The target was the ribosomal subunit interface protein from the Parcubacteria group, possibly a single domain of it.

Target sequence: MRINIKATNFELTAAIKSHVEEKFGALDKYFDNIQGVDVELGLITKGQQKGEIYFCEANVSVPKKLIRFRKEYEDMMKAINDVKKGIQNEIQKYKEMLRS

Starting binder: MSEDEEDELEDKFFEVMDRLIKKMREGGDFNNEELFREAFDLLSDLEPPSRRIAALLLFEAIKEVKRERAKA

Folding the sequences together gives this model.
């Protein structure tokens, strides 16, 4: 399964890349016909705030559907994990739709 | 351990890591024993692949805080 990672406005370190690859790589356990995973991570800079908001957006290609999920948090790791959980749930719904 | 159980452990670890890093940014004693113990207990409960990556993420976060404080 191919996972593409794009980082916006911050440095994509090896540890962050490994975490993303581990989390989204595990999706193969839930569905064996994932065609591709595109993950975008980014830092959202507020002009008048010094607080850092991160986003994670995943686009998971399956037959006849693109499953998209996005979250924004002050903690990038939480954003990544919540998006993976959201995608996991959407894949389960998709699989149930195929069986019905 | 199920995937859902491991995901929950990771979420708890990252929450503890976030609290630890915030305390380090505030200054003072960054070696809060209670938070470090909690973080390491959660880390030890993860499966080896996840444990290795989580440990590296903690190390990188600590390095970043030290870099930030050196600028201040």
């Amino acid at each position: 399964m191919r996972i593409n990672i794009k980082a916006t406005n911050f440095e994509l370190t090896a540890a962050i890349k490994s975490h993303v690859e581990e989390k989204f790589g595990a999706l193969d356990k839930y569905f064996d016909n994932i065609q591709g995973v595109d993950v975008e991570l980014g830092l959202i800079t507020k002009g008048q705030q010094k607080g850092e908001i991160y986003f994670c957006e995943a686009n998971v290609s399956v037959p006849k559907k693109l499953i998209r999920f996005r979250k924004e948090y002050e903690d990038m790791m939480k954003a990544i994990n919540d998006v993976k959980k959201g995608i996991q749930n959407e894949i389960q719904k998709y699989k149930e739709m195929l069986r019905s | 351990m199920s995937e859902d159980e491991e995901d929950e452990l990771e979420d708890k670890f990252f929450e503890v890591m976030d609290r630890l890093i915030k305390k380090m940014r505030e200054g003072g004693d960054f070696n809060n024993e209670e938070l470090f113990r909690e973080a390491f207990d959660l880390l030890s409960d993860l499966e080896p692949p996840s444990r290795r990556i989580a440990a590296l993420l903690l190390f990188e976060a600590i390095k970043e805080v030290k870099r930030e404080r050196a600028k201040a």

All structures were modelled, so every effect on binding should be read as a prediction, not a measurement.

## Step 1: Four mutations across two helices

E3R+E10L+M17N+E60K was predicted to be deleterious. The variant could not be placed reliably, leaving its contacts unknown. Binder E3 had formed salt bridges with target K29 and K84, and binder E10 with target K23. Arginine and leucine could not preserve that charge pairing, although no single mutation could be blamed.

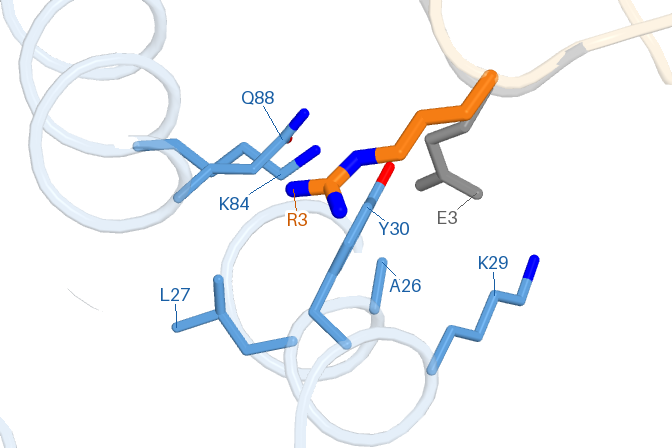
E3R overlaid on the earlier pose near target K29, Y30 and K84, with the old side chain gray, the new one orange and target residues blue. Only one of the repeated predictions is pictured each time, with dashes for its possible hydrogen bonds; the text follows the consensus of the predictions, so the two can differ.

## Step 2: Two glutamates

E10H+E60T scored below the starting design, with an uncertain binding mode. Histidine lacked the negative charge that binder E10 had offered target K23, while threonine may have been poorly shaped to keep E60's hydrogen bond to target T13.

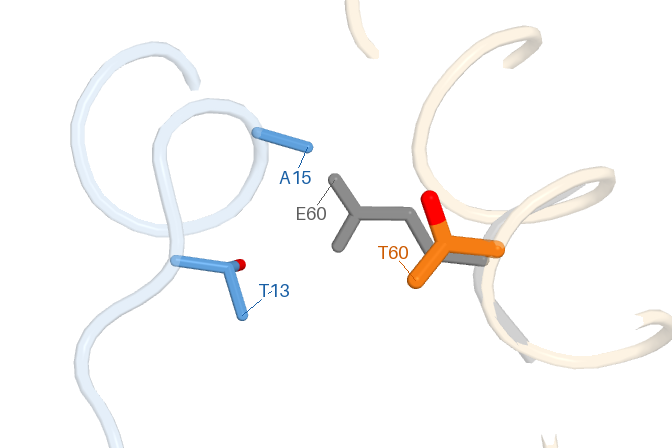
E60T overlaid on the earlier pose beside target T13 and A15.

## Step 3: Charge and packing

D7Q+E10R+I53F+L57A was expected to hurt binding, and no dependable complex emerged. Binder D7 and E10 had both paired with target K23, which an arginine might repel. Binder I53 and L57 had packed around target H19, where phenylalanine could crowd and alanine leave a gap.

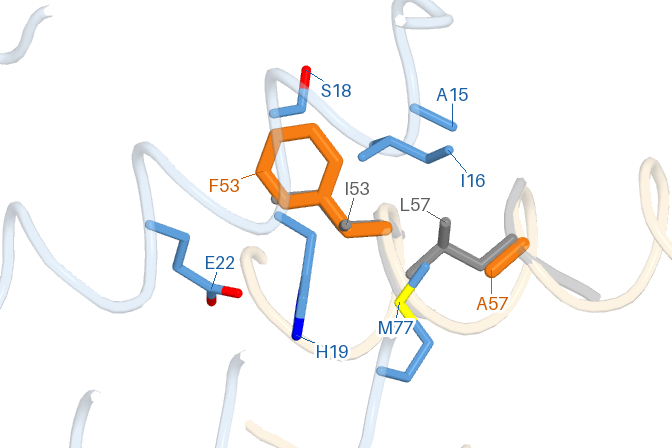
I53F+L57A overlaid on the earlier pose near target A15, H19, E22 and M77.

## Step 4: Serine and methionine

E3S+I53M was predicted to diminish binding. Without a trustworthy pose, the cause remained speculative: serine gave up binder E3's attraction to target K29 and K84, and flexible methionine might fit against target S18, H19 and E22 less snugly than isoleucine.

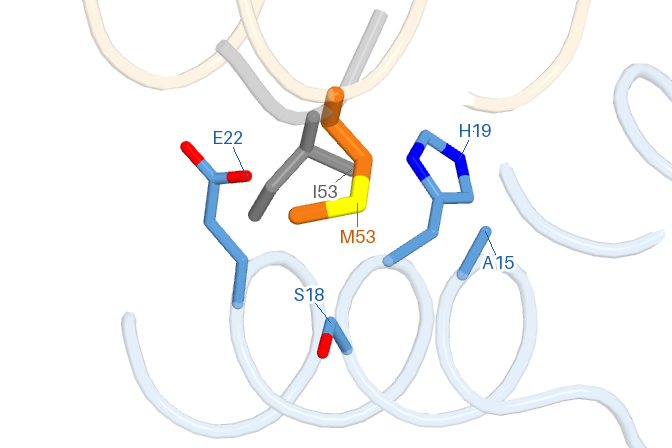
I53M beside target S18, H19 and E22.

## Step 5: An amide at position 11

D11N was predicted to be neutral and was not retained. Asparagine kept the hydrogen bond to target N81, suggesting that this contact needed no charge. Binder E10 also gained a hydrogen bond to N81, and binder E15 a salt bridge with target K78, without evident benefit.

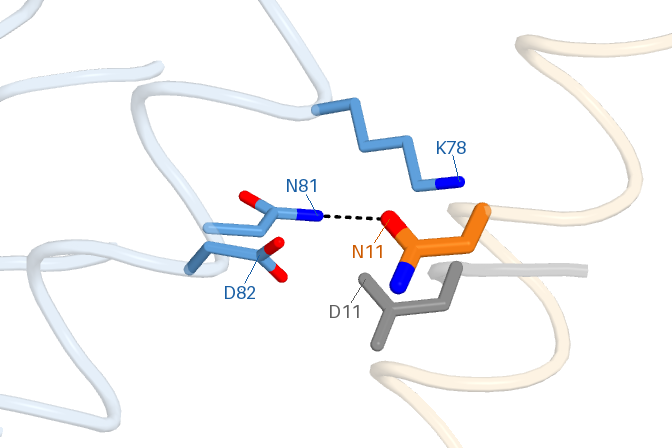
D11N near target K78, N81 and D82.

## Step 6: Positions 14 and 50

F14H+S50K scored below the starting design and had no well-defined pose. Binder F14 had rested against target H19 and M77, a patch probably less suited to polar histidine. Lysine could in principle pair with target E22, but was much longer than the serine that had hydrogen-bonded there.

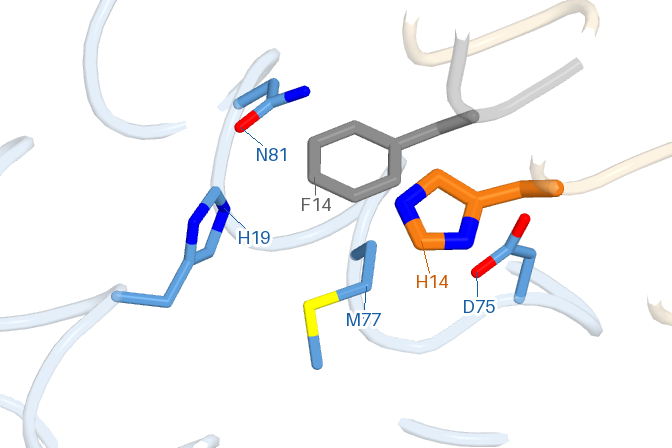
F14H near target H19 and M77.

## Step 7: An aspartate and two aromatics

E10D+M17W+E60Y was predicted to be deleterious, leaving the docking unresolved. The shorter acid may have fallen short of target K23. Alternatively, large rings may have been awkward where binder M17 had grazed target M77 and binder E60 had met target T13 and A15.

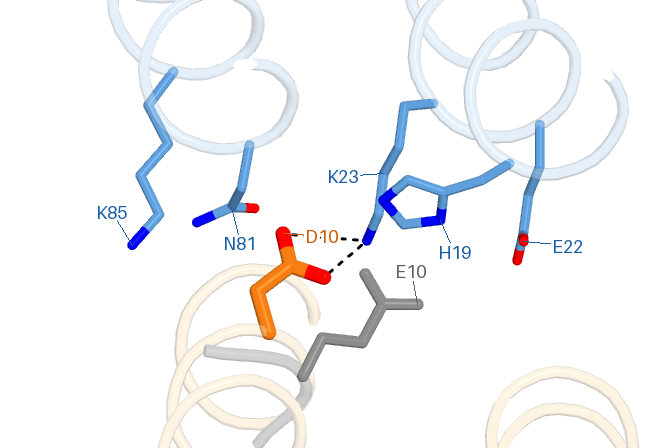
E10D near target E22, K23 and N81.

## Step 8: Tyrosine at position 7

D7Y alone was expected to hurt binding. Binder D7 had formed a salt bridge with target K23 and lain against K85. Although the new pose was unreliable, the result suggested that this lysine-rich surface preferred a small acid to a bulky, uncharged ring.

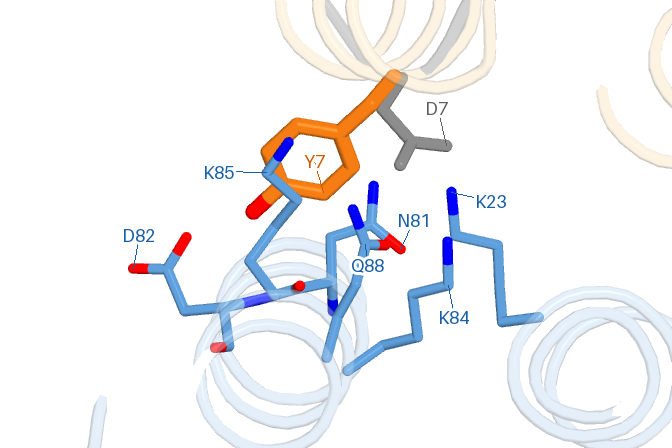
D7Y overlaid on the earlier pose among target K23, K84 and K85.

## Step 9: Mutations in all three helices

D11N+S44D+P49K+E60D was predicted to boost binding and became the best design so far. Binder K49 packed against target E22, which proline had only brushed. Binder D60 kept the hydrogen bond to target T13 but lost contact with A15, and binder D44 had no stable target partner. As in step 5, binder N11 bonded to target N81 and binder E15 paired with target K78. Since D11N alone had been neutral, the gain probably required at least one other mutation.

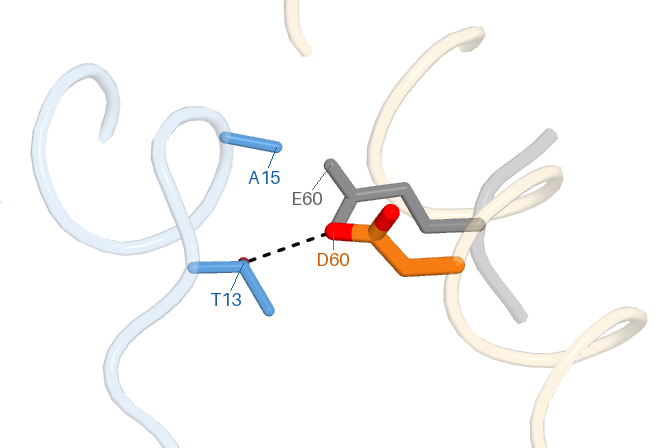
E60D beside target T13 and A15.

## Step 10: Positions 15, 32 and 57

E15D+N32H+L57I scored above the step 9 design and was carried forward. Binder D15 preserved the salt bridge with target K78, against which binder F14 now packed, while binder E3 gained packing on target Y30. Binder I57 still met target A15, H19 and M77, but not I16. Binder H32 made no lasting target contact, and D60 lost its hold on target T13 in this model. These mixed changes did not clearly explain the gain.

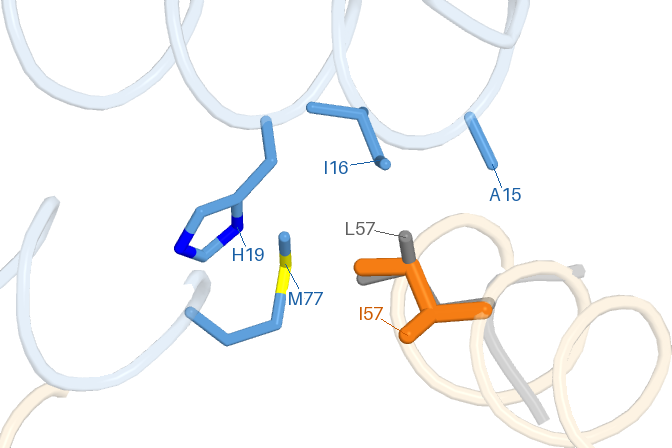
L57I near target A15, I16, H19 and M77.

## Step 11: A shorter acid at position 3

E3D was predicted to be beneficial and was retained. Aspartate kept the salt bridges with target K29 and K84 and the hydrogen bond to Y30, though not the packing on that ring. Perhaps the shorter side chain made the same polar contacts while giving up less conformational freedom.

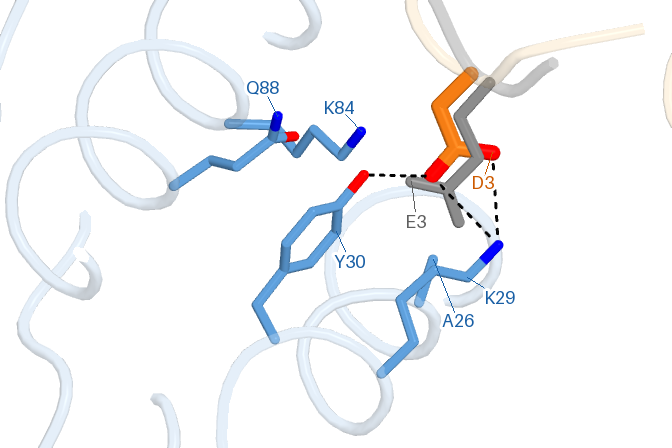
E3D near target K29, Y30 and K84.

## Step 12: Positions 12, 14 and 24

K12E+F14Y+M24Q scored far below the best design so far, with no credible docking. Only binder F14 had been in steady contact, against target H19, M77 and K78. Burying a hydroxyl there may have been costly, although the other mutations could have disturbed the binder's fold.

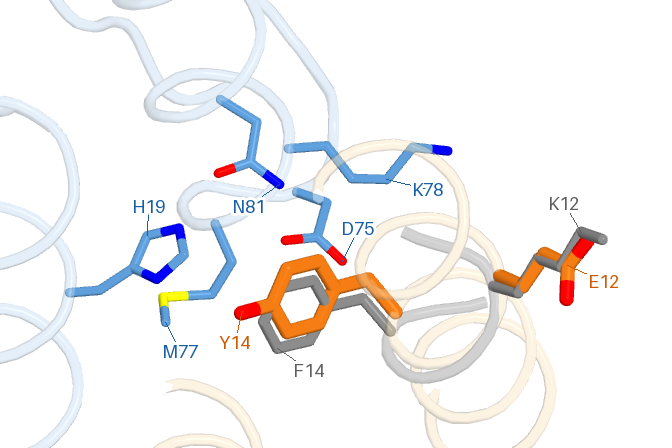
F14Y+K12E, shown with target H19, M77 and K78.

## Step 13: The third helix

L56A+I57L+D60E was expected to make little difference and was set aside. Binder L57 regained target I16, and binder E60 added packing and a backbone hydrogen bond at target A15, while position 56 stayed peripheral. The extra contacts brought no apparent advantage.

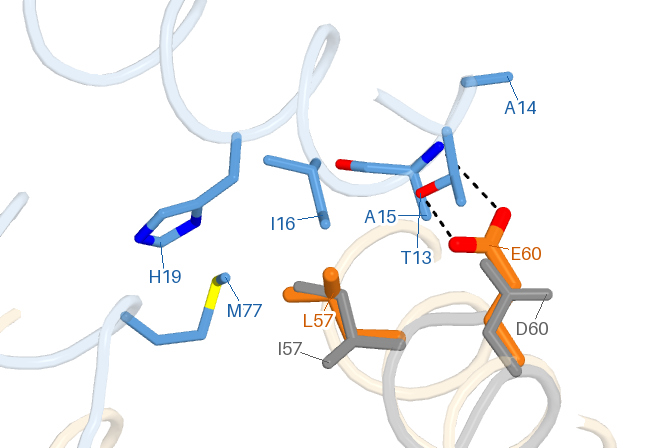
I57L+D60E near target T13, A15, I16 and M77.

## Step 14: Two aspartates in the first helix

D4M+D7P was predicted to diminish binding sharply, and its placement was uncertain. Binder D4 had only skimmed target K85 and Q88, but D7 had bridged target K23 and K84. Proline removed that charge and probably distorted the helix.

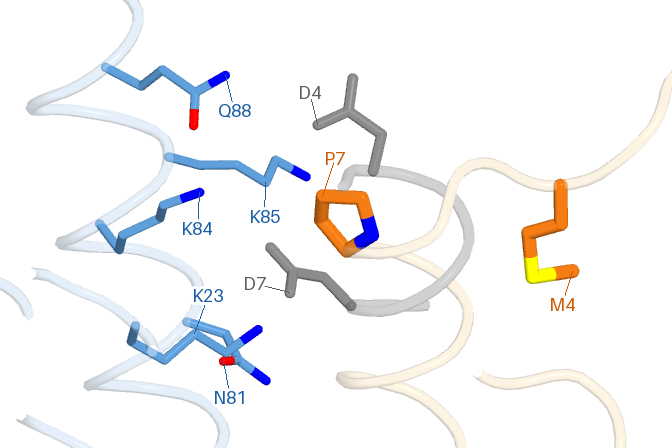
D7P+D4M near target K23, K84, K85 and Q88.

## Step 15: Two adjacent pairs

E10G+N11I+K49R+S50Q was predicted to be strongly deleterious and yielded no reliable complex. Glycine and isoleucine could not reproduce the side-chain hydrogen bonds of binder E10 and N11 to target N81, or E10's salt bridge with target K23. Larger residues at binder positions 49 and 50 may also have crowded target E22.

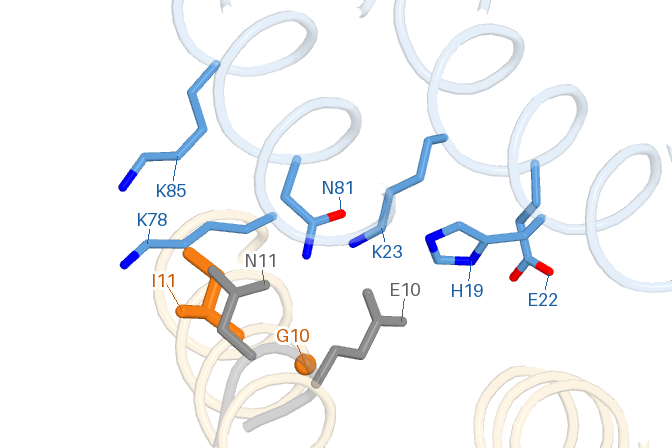
E10G+N11I near target K23, K78 and N81.

## Step 16: Positions 17 and 66

M17K+K66A was expected to help and became the best design so far. Binder K17 formed a salt bridge with target D75, where methionine had lacked a steady partner. It may also have offset repulsion between D75 and binder D18. Position 66 remained off the interface, making K17 the likelier, though unisolated, source of the gain.

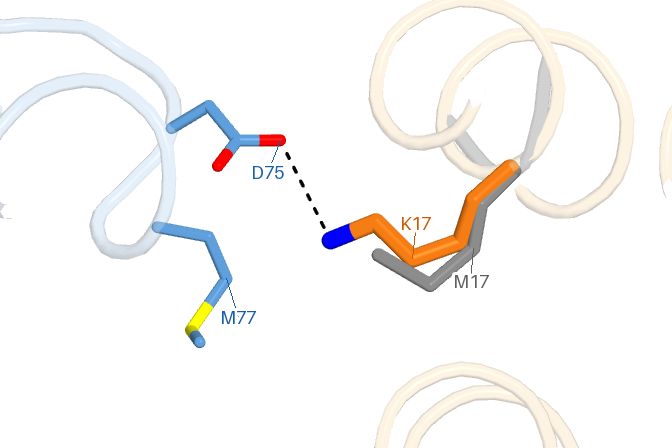
M17K beside target D75 and M77.

## Step 17: Proline, glycine and alanine

E33P+L56G+K71A was predicted to be neutral and was not kept. Binder positions 33 and 71 made no consistent target contact, and glycine at 56, like leucine, only grazed target A15. These side chains apparently contributed little.

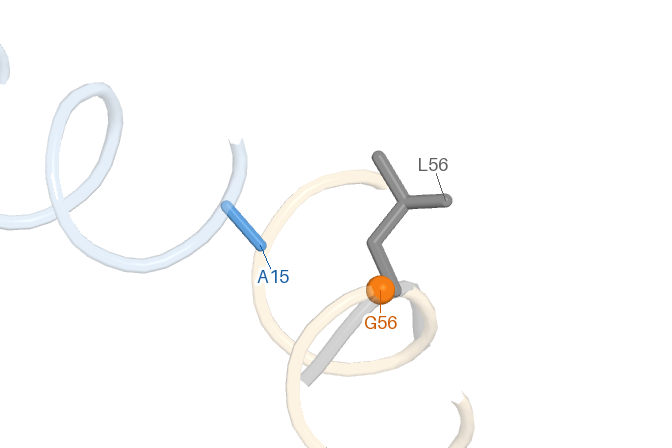
L56G near target A15.

## Step 18: Four scattered positions

E6L+D41E+E47P+I57L scored level with the best design so far, which stayed in place. Binder L57 added contacts with target I16 and H19, while the other mutated residues remained marginal or off the interface. Other contacts seemed to trade off: target K84 switched from binder D7 to D3, and target E22 exchanged a hydrogen bond with binder S50 for a salt bridge with K49.

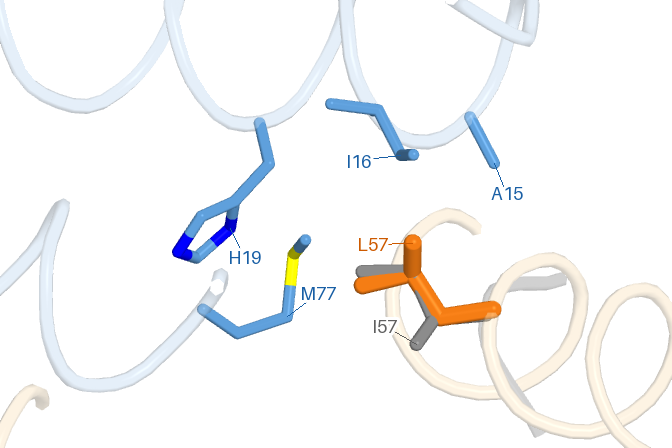
I57L near target A15, I16, H19 and M77.

## Step 19: Positions 17, 18 and 56

K17Q+D18G+L56G was expected to hurt binding badly. Binder positions 17 and 18 both lost contact with target D75, and binder F14 no longer packed on target K78. L56G had been tolerated in step 17, pointing to the lost salt bridge or a helix loosened by G18. Removing D18's like-charge repulsion evidently did not compensate.

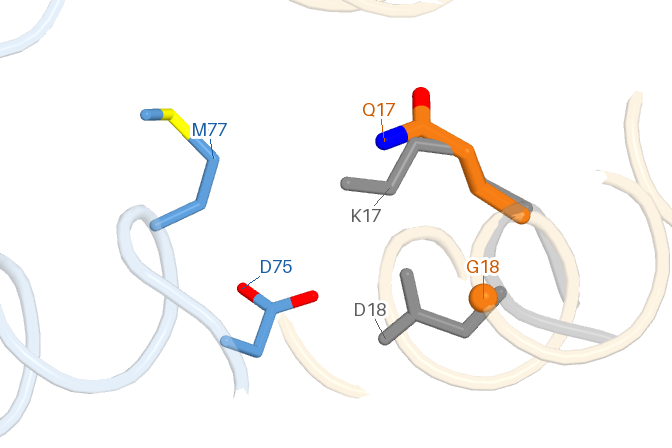
D18G+K17Q near target D75 and M77.

## What the predictions favored

The best design overall came from step 16. It scored far above the start, had a confidently modelled interface, and carried E3D+D11N+E15D+M17K+N32H+S44D+P49K+L57I+E60D+K66A.

Final binder: MSDDEEDELENKFFDVKDRLIKKMREGGDFNHEELFREAFDLLDDLEPKSRRIAALILFDAIKEVARERAKA

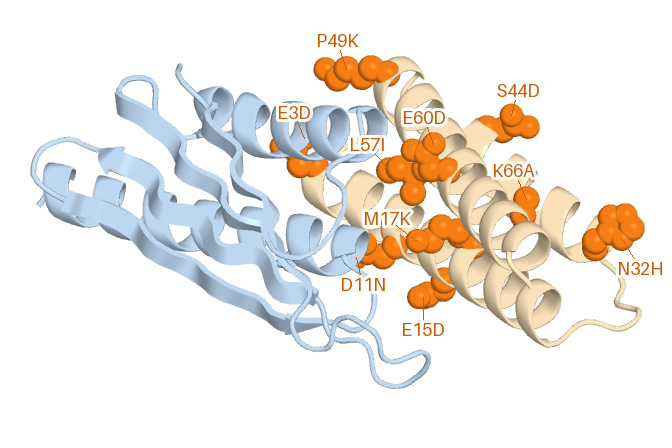
The final complex, with the target pale blue, the binder pale orange and side chains differing from the start as orange spheres.

The predictions favored a first helix that matched the target's charges: aspartate at binder position 3 for target K29 and Y30, acids at 7 and 10 around target K23, an acid at 15 for target K78, and probably lysine at 17 for target D75. At position 11, either aspartate or asparagine served target N81.

They also favored nonpolar packing around target A15, H19 and M77, supplied by binder F14, I53 and either isoleucine or leucine at 57. Binder K49 and S50 met target E22, and either acid at 60 could hydrogen-bond to target T13.

The changes to avoid were loss of the acids facing target lysines, added polarity at binder position 14, and proline or glycine in the contacting stretch of the first helix. Most of these inferences rested on combined mutations, with the clearest single-residue evidence at positions 3, 7 and 11.